Biochemist: The target is a VapC family toxin of a type II toxin-antitoxin system from Verrucomicrobiota: MPMILLDTCTLLWLAMEPQKLSAHASTTLDQASIVWISAISAFEIAQKHAKGKLLLPLSPREWIETAMASHQLRLLPLDLESAVAAAALPNHHADPFDRLLIATAMHHQLTLVTPDPHIHAYPNLSTTW

The starting design is a 63-residue minibinder: WPEEARQLMQAWGRILRRYQEALDEGASDEVIESLERQLQAVRDALEALLPRARREARRRARQ

A model of the two together, with the target as the first chain:
């Protein structure tokens, strides 16, 4: 019933190392009405792959499309409001990719599924793990 | 094929973890090469599962 957003780490684990998901995160994913991933996660994955920091069995585009089809994920584009709001977030987390994900979840009223305790510390953000 | 793709993605994750661990531990060239062959086998299997139209488009774009 909840609508959720995966952070990039959760997306990677869901597709390639599902044993790393907590039991609660796995149950939440199974019960969600819509599971979103962000275009920001697509950019982060593609960038890490281009830098040689992430080895993938397919091109980044094909990997993302395959993961979306295999796990019934939907892609959420980055809107203007989320992009601007990310810069104004409290400084609990410096990573610009994570700040954009946090702002996206807040703006779209999504629950962000993430193992990162620094993200859980944000006020006015629904998170789970 | 979605289940097969899911299983191959998970195999990639397991083998990649072993590969990274082997590099960090300074494993022999023989062990590293074996893991690289396993990664390539998963890559080849995933490419074989891609829809035919997508595989054809990729081949044309590379030419």
């Amino acid at each position: 019933m909840p609508m959720i957003l995966l952070d990039t780490c959760t997306l990677l684990w869901l597709a390639m190392e599902p044993q790393k998901l907590s039991a609660h995160a796995s149950t939440t994913l199974d019960q969600a009405s819509i599971v979103w991933i962000s275009a920001i996660s697509a950019f982060e994955i593609a960038q890490k792959h281009a830098k040689g920091k992430l080895l993938l069995p397919l091109s980044p585009r094909e990997w993302i499309e395959t993961a979306m089809a295999s796990h019934q994920l939907r892609l959420l584009p980055l809107d203007l409001e989320s992009a601007v709001a990310a810069a104004a977030l409290p400084n609990h987390h410096a990573d610009p990719f994570d700040r954009l994900l946090i702002a996206t979840a807040m703006h779209h009223q999504l629950t962000l599924v993430t193992p990162d305790p620094h993200i859980h510390a944000y006020p006015n953000l629904s998170t789970t793990w | 094929w979605p289940e097969e793709a899911r299983q191959l993605m998970q195999a990639w994750g397991r083998i990649l973890r072993r590969y990274q661990e082997a590099l960090d531990e300074g494993a022999s060239d023989e062990v590293i090469e074996s893991l690289e062959r396993q990664l390539q086998a998963v890559r080849d299997a995933l490419e074989a599962l891609l829809p035919r139209a997508r595989r054809e488009a990729r081949r044309r774009a590379r030419q």

How does it sit?

Structural biologist: The structures are models, and every effect on binding is calculated, not measured. Two binder helices meet the target. On the first, Trp12 and Leu16 lie against the target loop spanning Leu55 to Leu58, Met9 rests on the target's Trp63 and Thr66, and Arg6 reaches its Ser70 and His71. On the second, Arg43 and Leu46 meet the same loop. Binder Arg17, Arg54 and Arg58 form salt bridges with target Glu17, Glu65 and Glu62, respectively.

Biochemist: What does R58N do?

Structural biologist: Predicted binding stays about the same. Asn58 gives up the salt bridge but still touches target Glu62, meets target Leu58 and hydrogen-bonds to target Ser59. Binder Arg54 now pairs with Glu62, which may compensate. The starting design remains the parent sequence.

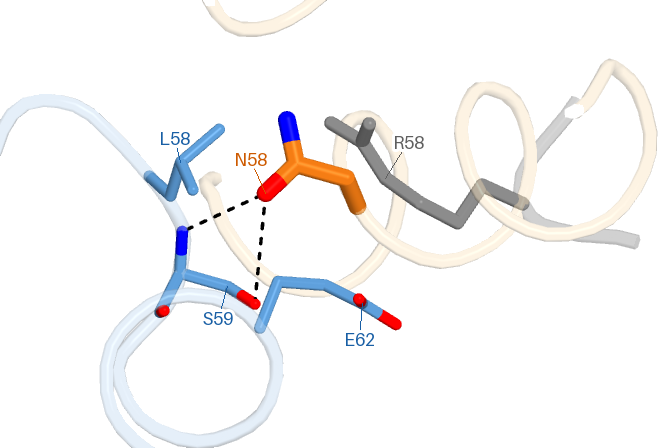
R58N near target Leu58, Ser59 and Glu62, with the old binder overlaid on the new pose, the old side chain gray, the new one orange and target residues blue. Here and below, any dashes link polar atoms that lie close in one sampled model; only those that persist from model to model count as bonds in the text.

Biochemist: And Q10I, in the first helix?

Structural biologist: No real change in binding is predicted, so it is not kept. Isoleucine leans on target Pro18 as glutamine did. Elsewhere, binder Leu50 reaches target Leu58, while binder Arg6 loses its hydrogen bond to the target's Ser70 backbone.

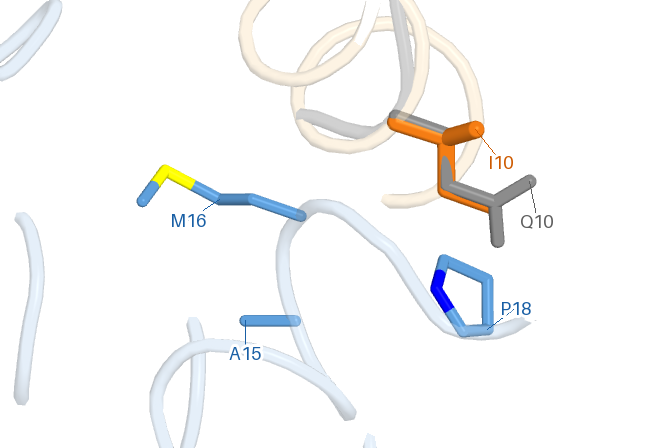
Q10I beside target Ala15, Met16 and Pro18.

Biochemist: What about R43M?

Structural biologist: It is predicted to be neutral and is set aside. Methionine still touches target Pro57 but cannot make arginine's hydrogen bond to the target's Leu56 backbone, and binder Trp12 loses its own to target Leu55. New contacts from binder Trp1 to target Ala69, and binder Leu50 to target Leu58 and Glu62, may offset this.

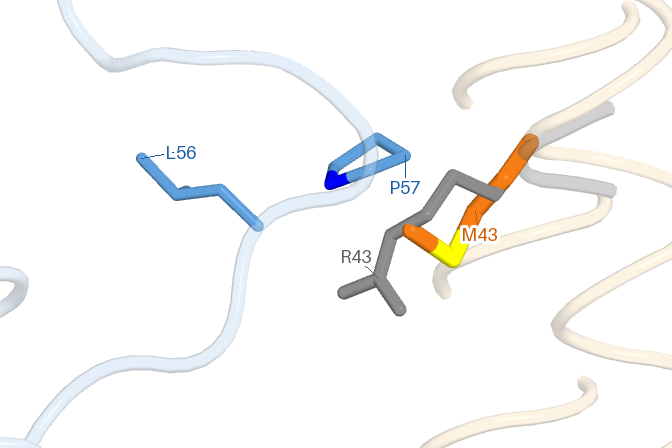
R43M with target Leu56 and Pro57.

Biochemist: How does P2L/R17L fare?

Structural biologist: Predicted binding is level with the parent sequence, which stands. Pro2 only grazed target Ser70, whereas Leu2 settles against target Ala69. Leu17 abandons the salt bridge to target Glu17. The mutations could cancel, or both could matter little.

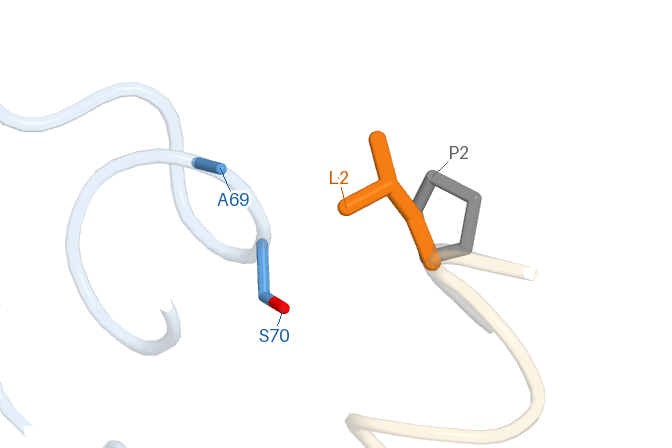
P2L near target Ala69 and Ser70.

Biochemist: What happens with P2K?

Structural biologist: It is predicted to improve binding and becomes the parent sequence. Lys2 lies against both Ala69 and Ser70 of the target. Its long chain can plausibly cover that helical surface while leaving its charge in water. Binder Trp1 also meets Ala69, Leu50 reaches target Leu58, and Arg54 pairs with target Glu62, though each of those contacts has appeared before without a benefit.

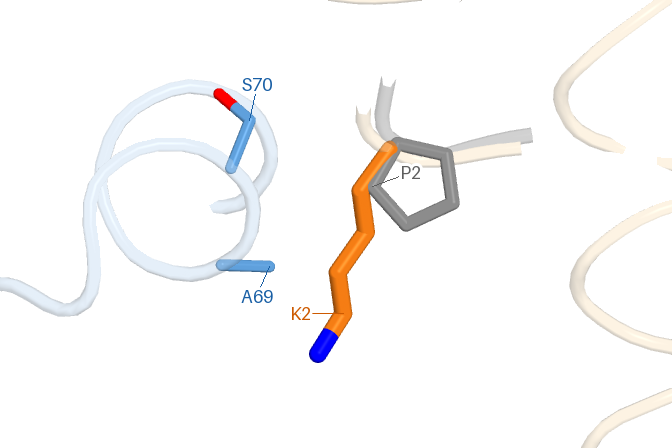
P2K alongside target Ala69 and Ser70.

Biochemist: And A11E on that background?

Structural biologist: The prediction hardly moves, and Ala11 stays. Neither side chain has a lasting contact with the target. Binder Tyr19 gains a contact with target Leu55, while binder Arg54 loses its bridge to target Glu62.

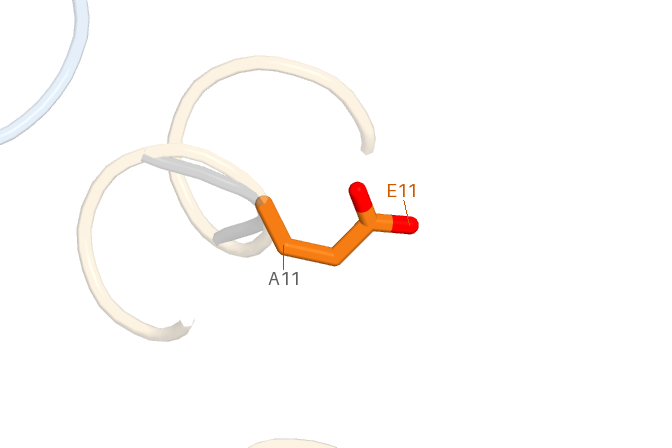
A11E, with no target residue close enough to draw.

Biochemist: What comes of K2G/R17A?

Structural biologist: This mutant is predicted to impair binding and is dropped. Gly2 merely brushes target Ser70, binder Trp1 leaves target Ala69, and Ala17 cannot bridge to target Glu17. Glycine offers no side chain and may loosen the start of the helix, but the pair cannot show which mutation is responsible.

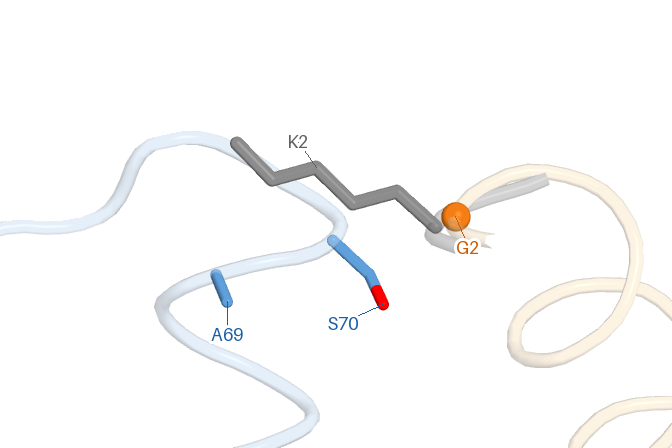
K2G near target Ala69 and Ser70.

Biochemist: How about M9Y/R54A?

Structural biologist: Binding is predicted to be much the same, so neither is kept. Tyr9 retains methionine's contacts with target Trp63 and Thr66, adds the target's Ala15, Met16, Leu58 and Ala67, and hydrogen-bonds to the Trp63 backbone. Ala54 loses the bridge to target Glu62. There is apparently room for a ring at position 9, but the pair gains nothing overall.

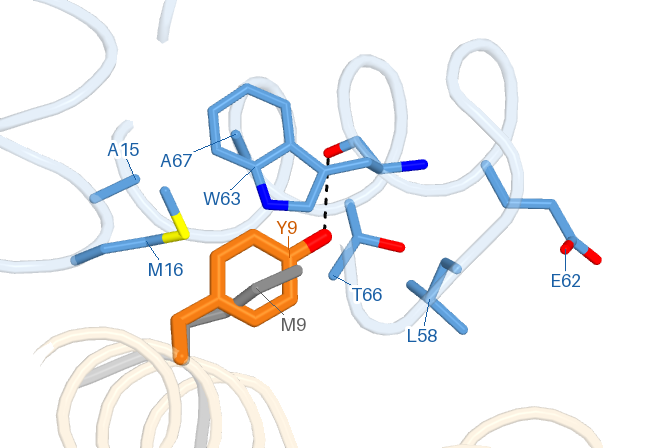
M9Y among target Ala15, Met16, Leu58, Glu62, Trp63, Thr66 and Ala67.

Biochemist: What does E21D do?

Structural biologist: It leaves predicted binding essentially unchanged and is not adopted. The side chain, in the first helix, shortens but keeps its charge, and neither version engages the target.

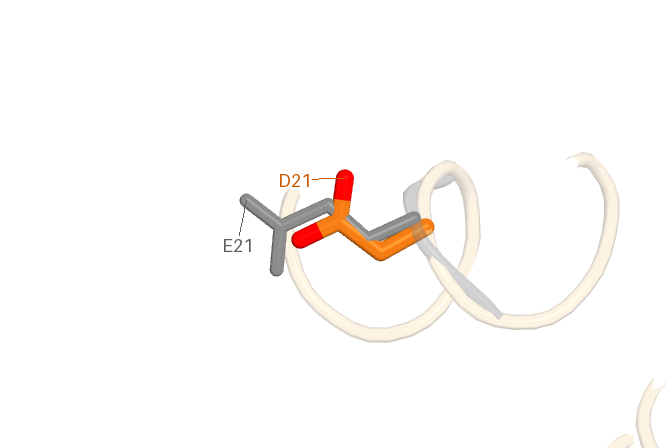
E21D, with no target residue within drawing range.

Biochemist: And R54V?

Structural biologist: It is predicted to make little difference, so Arg54 stays. Valine loses the bridge to target Glu62 and makes no replacement contact. That bridge looks dispensable, perhaps because water competes for both charges. This also weakens the idea that R54A masked a large gain from Tyr9.

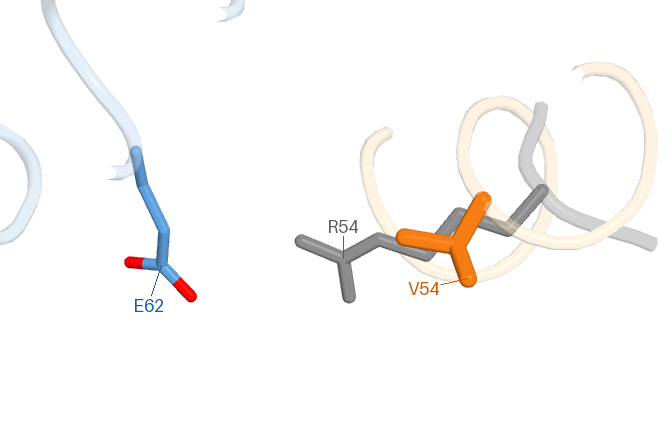
R54V opposite target Glu62.

Biochemist: What about R17Q?

Structural biologist: Predicted binding holds steady, and the parent sequence is retained. Gln17 trades the salt bridge for glancing contact with target Glu17 and Gln19. Since that loss is tolerated, Gly2 becomes the likelier cause of the K2G/R17A result, although alanine at 17 is untested alone.

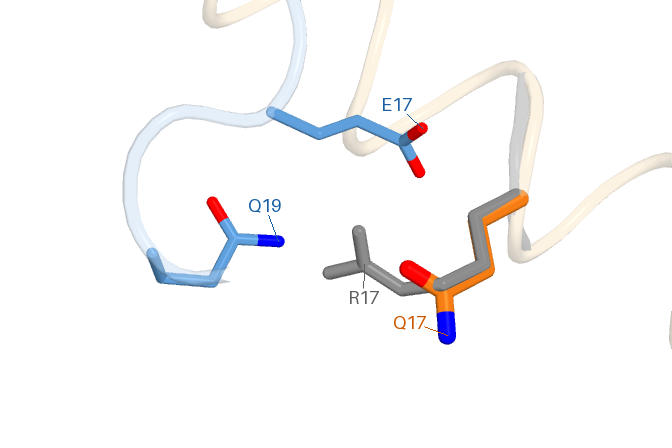
R17Q near target Glu17 and Gln19.

Biochemist: How does E21D/P51A turn out?

Structural biologist: The pair is predicted to improve binding, and both mutations enter the parent sequence. Neither position has a steady target contact before or after, so contacts do not explain it. E21D alone was neutral, which points to P51A, by itself or together with Asp21. Proline lacks the backbone NH that a helix uses for hydrogen bonding, so alanine may steady the second helix.

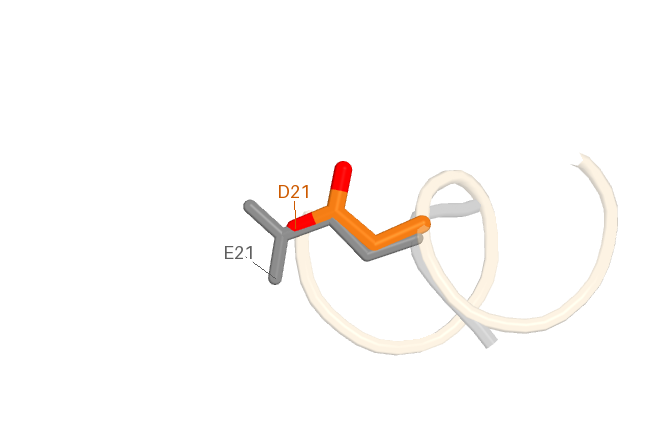
E21D from the double mutant, with no target residue near enough to show.

Biochemist: What is the effect of L16V/Q20N?

Structural biologist: There is no appreciable change in predicted binding, and neither is carried forward. The smaller Val16 still supplies a nonpolar contact to target Leu55. Position 20, also in the first helix, stays clear of the target as either amide.

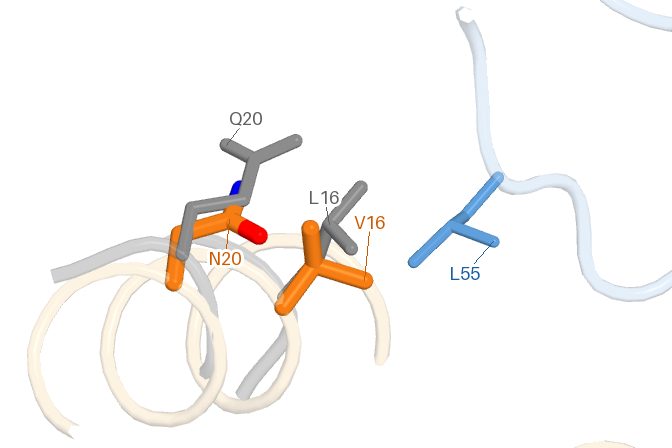
L16V/Q20N with target Leu55.

Biochemist: And R43W?

Structural biologist: Tryptophan there is predicted to impair binding, so Arg43 stays. The ring spreads over the target's Leu56, Pro57 and Leu58, and binder Trp12 gains contact with target Met16, but the hydrogen bond to the Leu56 backbone disappears. Methionine lost that bond without penalty in an earlier parent sequence, so I suspect the rigid bulk fits this loop poorly.

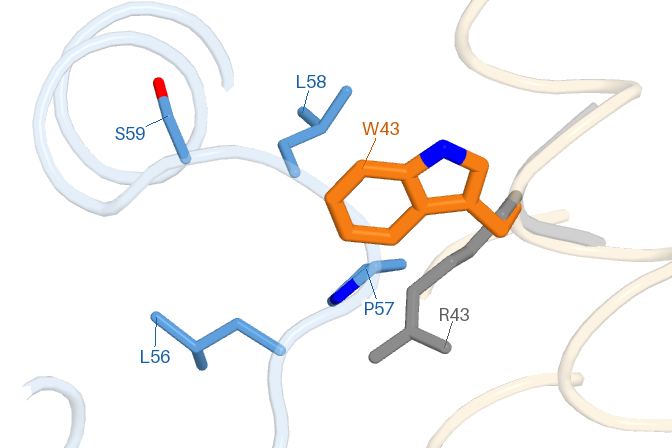
R43W against target Leu56, Pro57, Leu58 and Ser59.

Biochemist: What does D44E/E47I give?

Structural biologist: Predicted binding is comparable, and the mutant is not kept. Both sit in the second helix. Position 44 has no stable target contact either way, and Ile47 only skims target Leu58, as glutamate did, so its nonpolar surface probably goes unused.

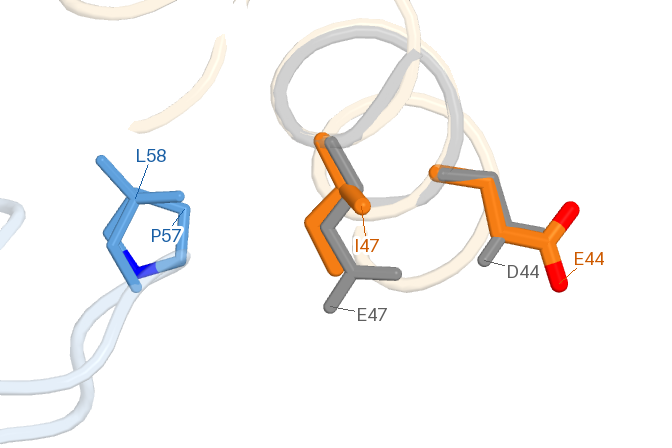
D44E/E47I near target Pro57 and Leu58.

Biochemist: And A27S?

Structural biologist: It is predicted to be neutral, so Ala27 remains. The residue lies in the loop between the binder's helices and engages the target as neither alanine nor serine.

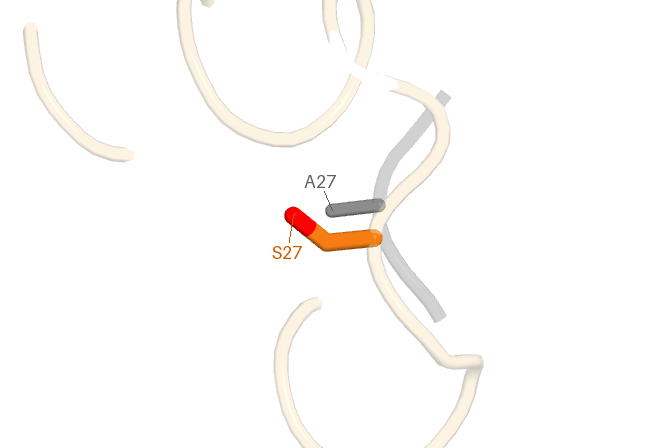
A27S, with no target residue close enough to include.

Biochemist: Which design comes out best overall?

Structural biologist: The one carrying P2K/E21D/P51A, which is predicted to improve binding over the start and has a confidently modelled interface: WKEEARQLMQAWGRILRRYQDALDEGASDEVIESLERQLQAVRDALEALLARARREARRRARQ

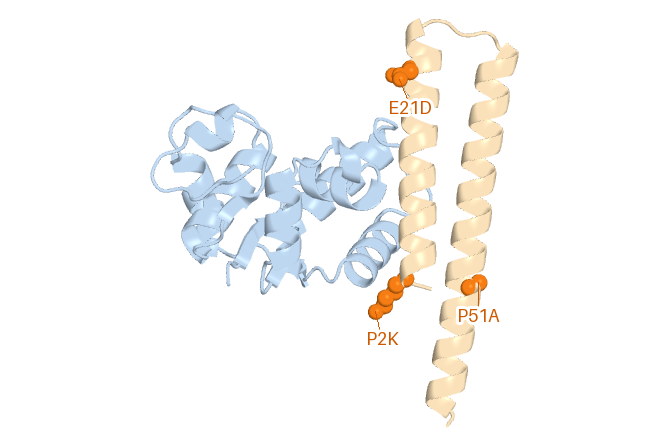
The final complex, with the target pale blue, the binder pale orange and the side chains that differ from the start as orange spheres.

Biochemist: So what does this target want from a binder?

Structural biologist: The predictions favor nonpolar cover for the target loop from Leu55 to Leu58, supplied by binder Trp12, Leu16, Tyr19, Leu46 and Leu50. Binder Trp12 and Arg43 also hydrogen-bond to that loop's backbone. On the neighboring target helix, binder Met9 meets Trp63 and Thr66, Arg6 holds Ser70 and His71, and Trp1 and Lys2 cover Ala69. Several of these binder residues were never varied, so their roles rest on the modelled contacts alone.

Among the positions tested, the predictions favor lysine at 2, a flexible side chain such as arginine or methionine at 43, and alanine over proline at 51, seen alongside Asp21. Position 10 accepts glutamine or isoleucine against target Pro18, and the salt bridges from 17, 54 and 58 each seem replaceable. Tryptophan at 43 is best avoided, and probably glycine at 2. A bulkier side chain touching more of this target does not reliably improve predicted binding.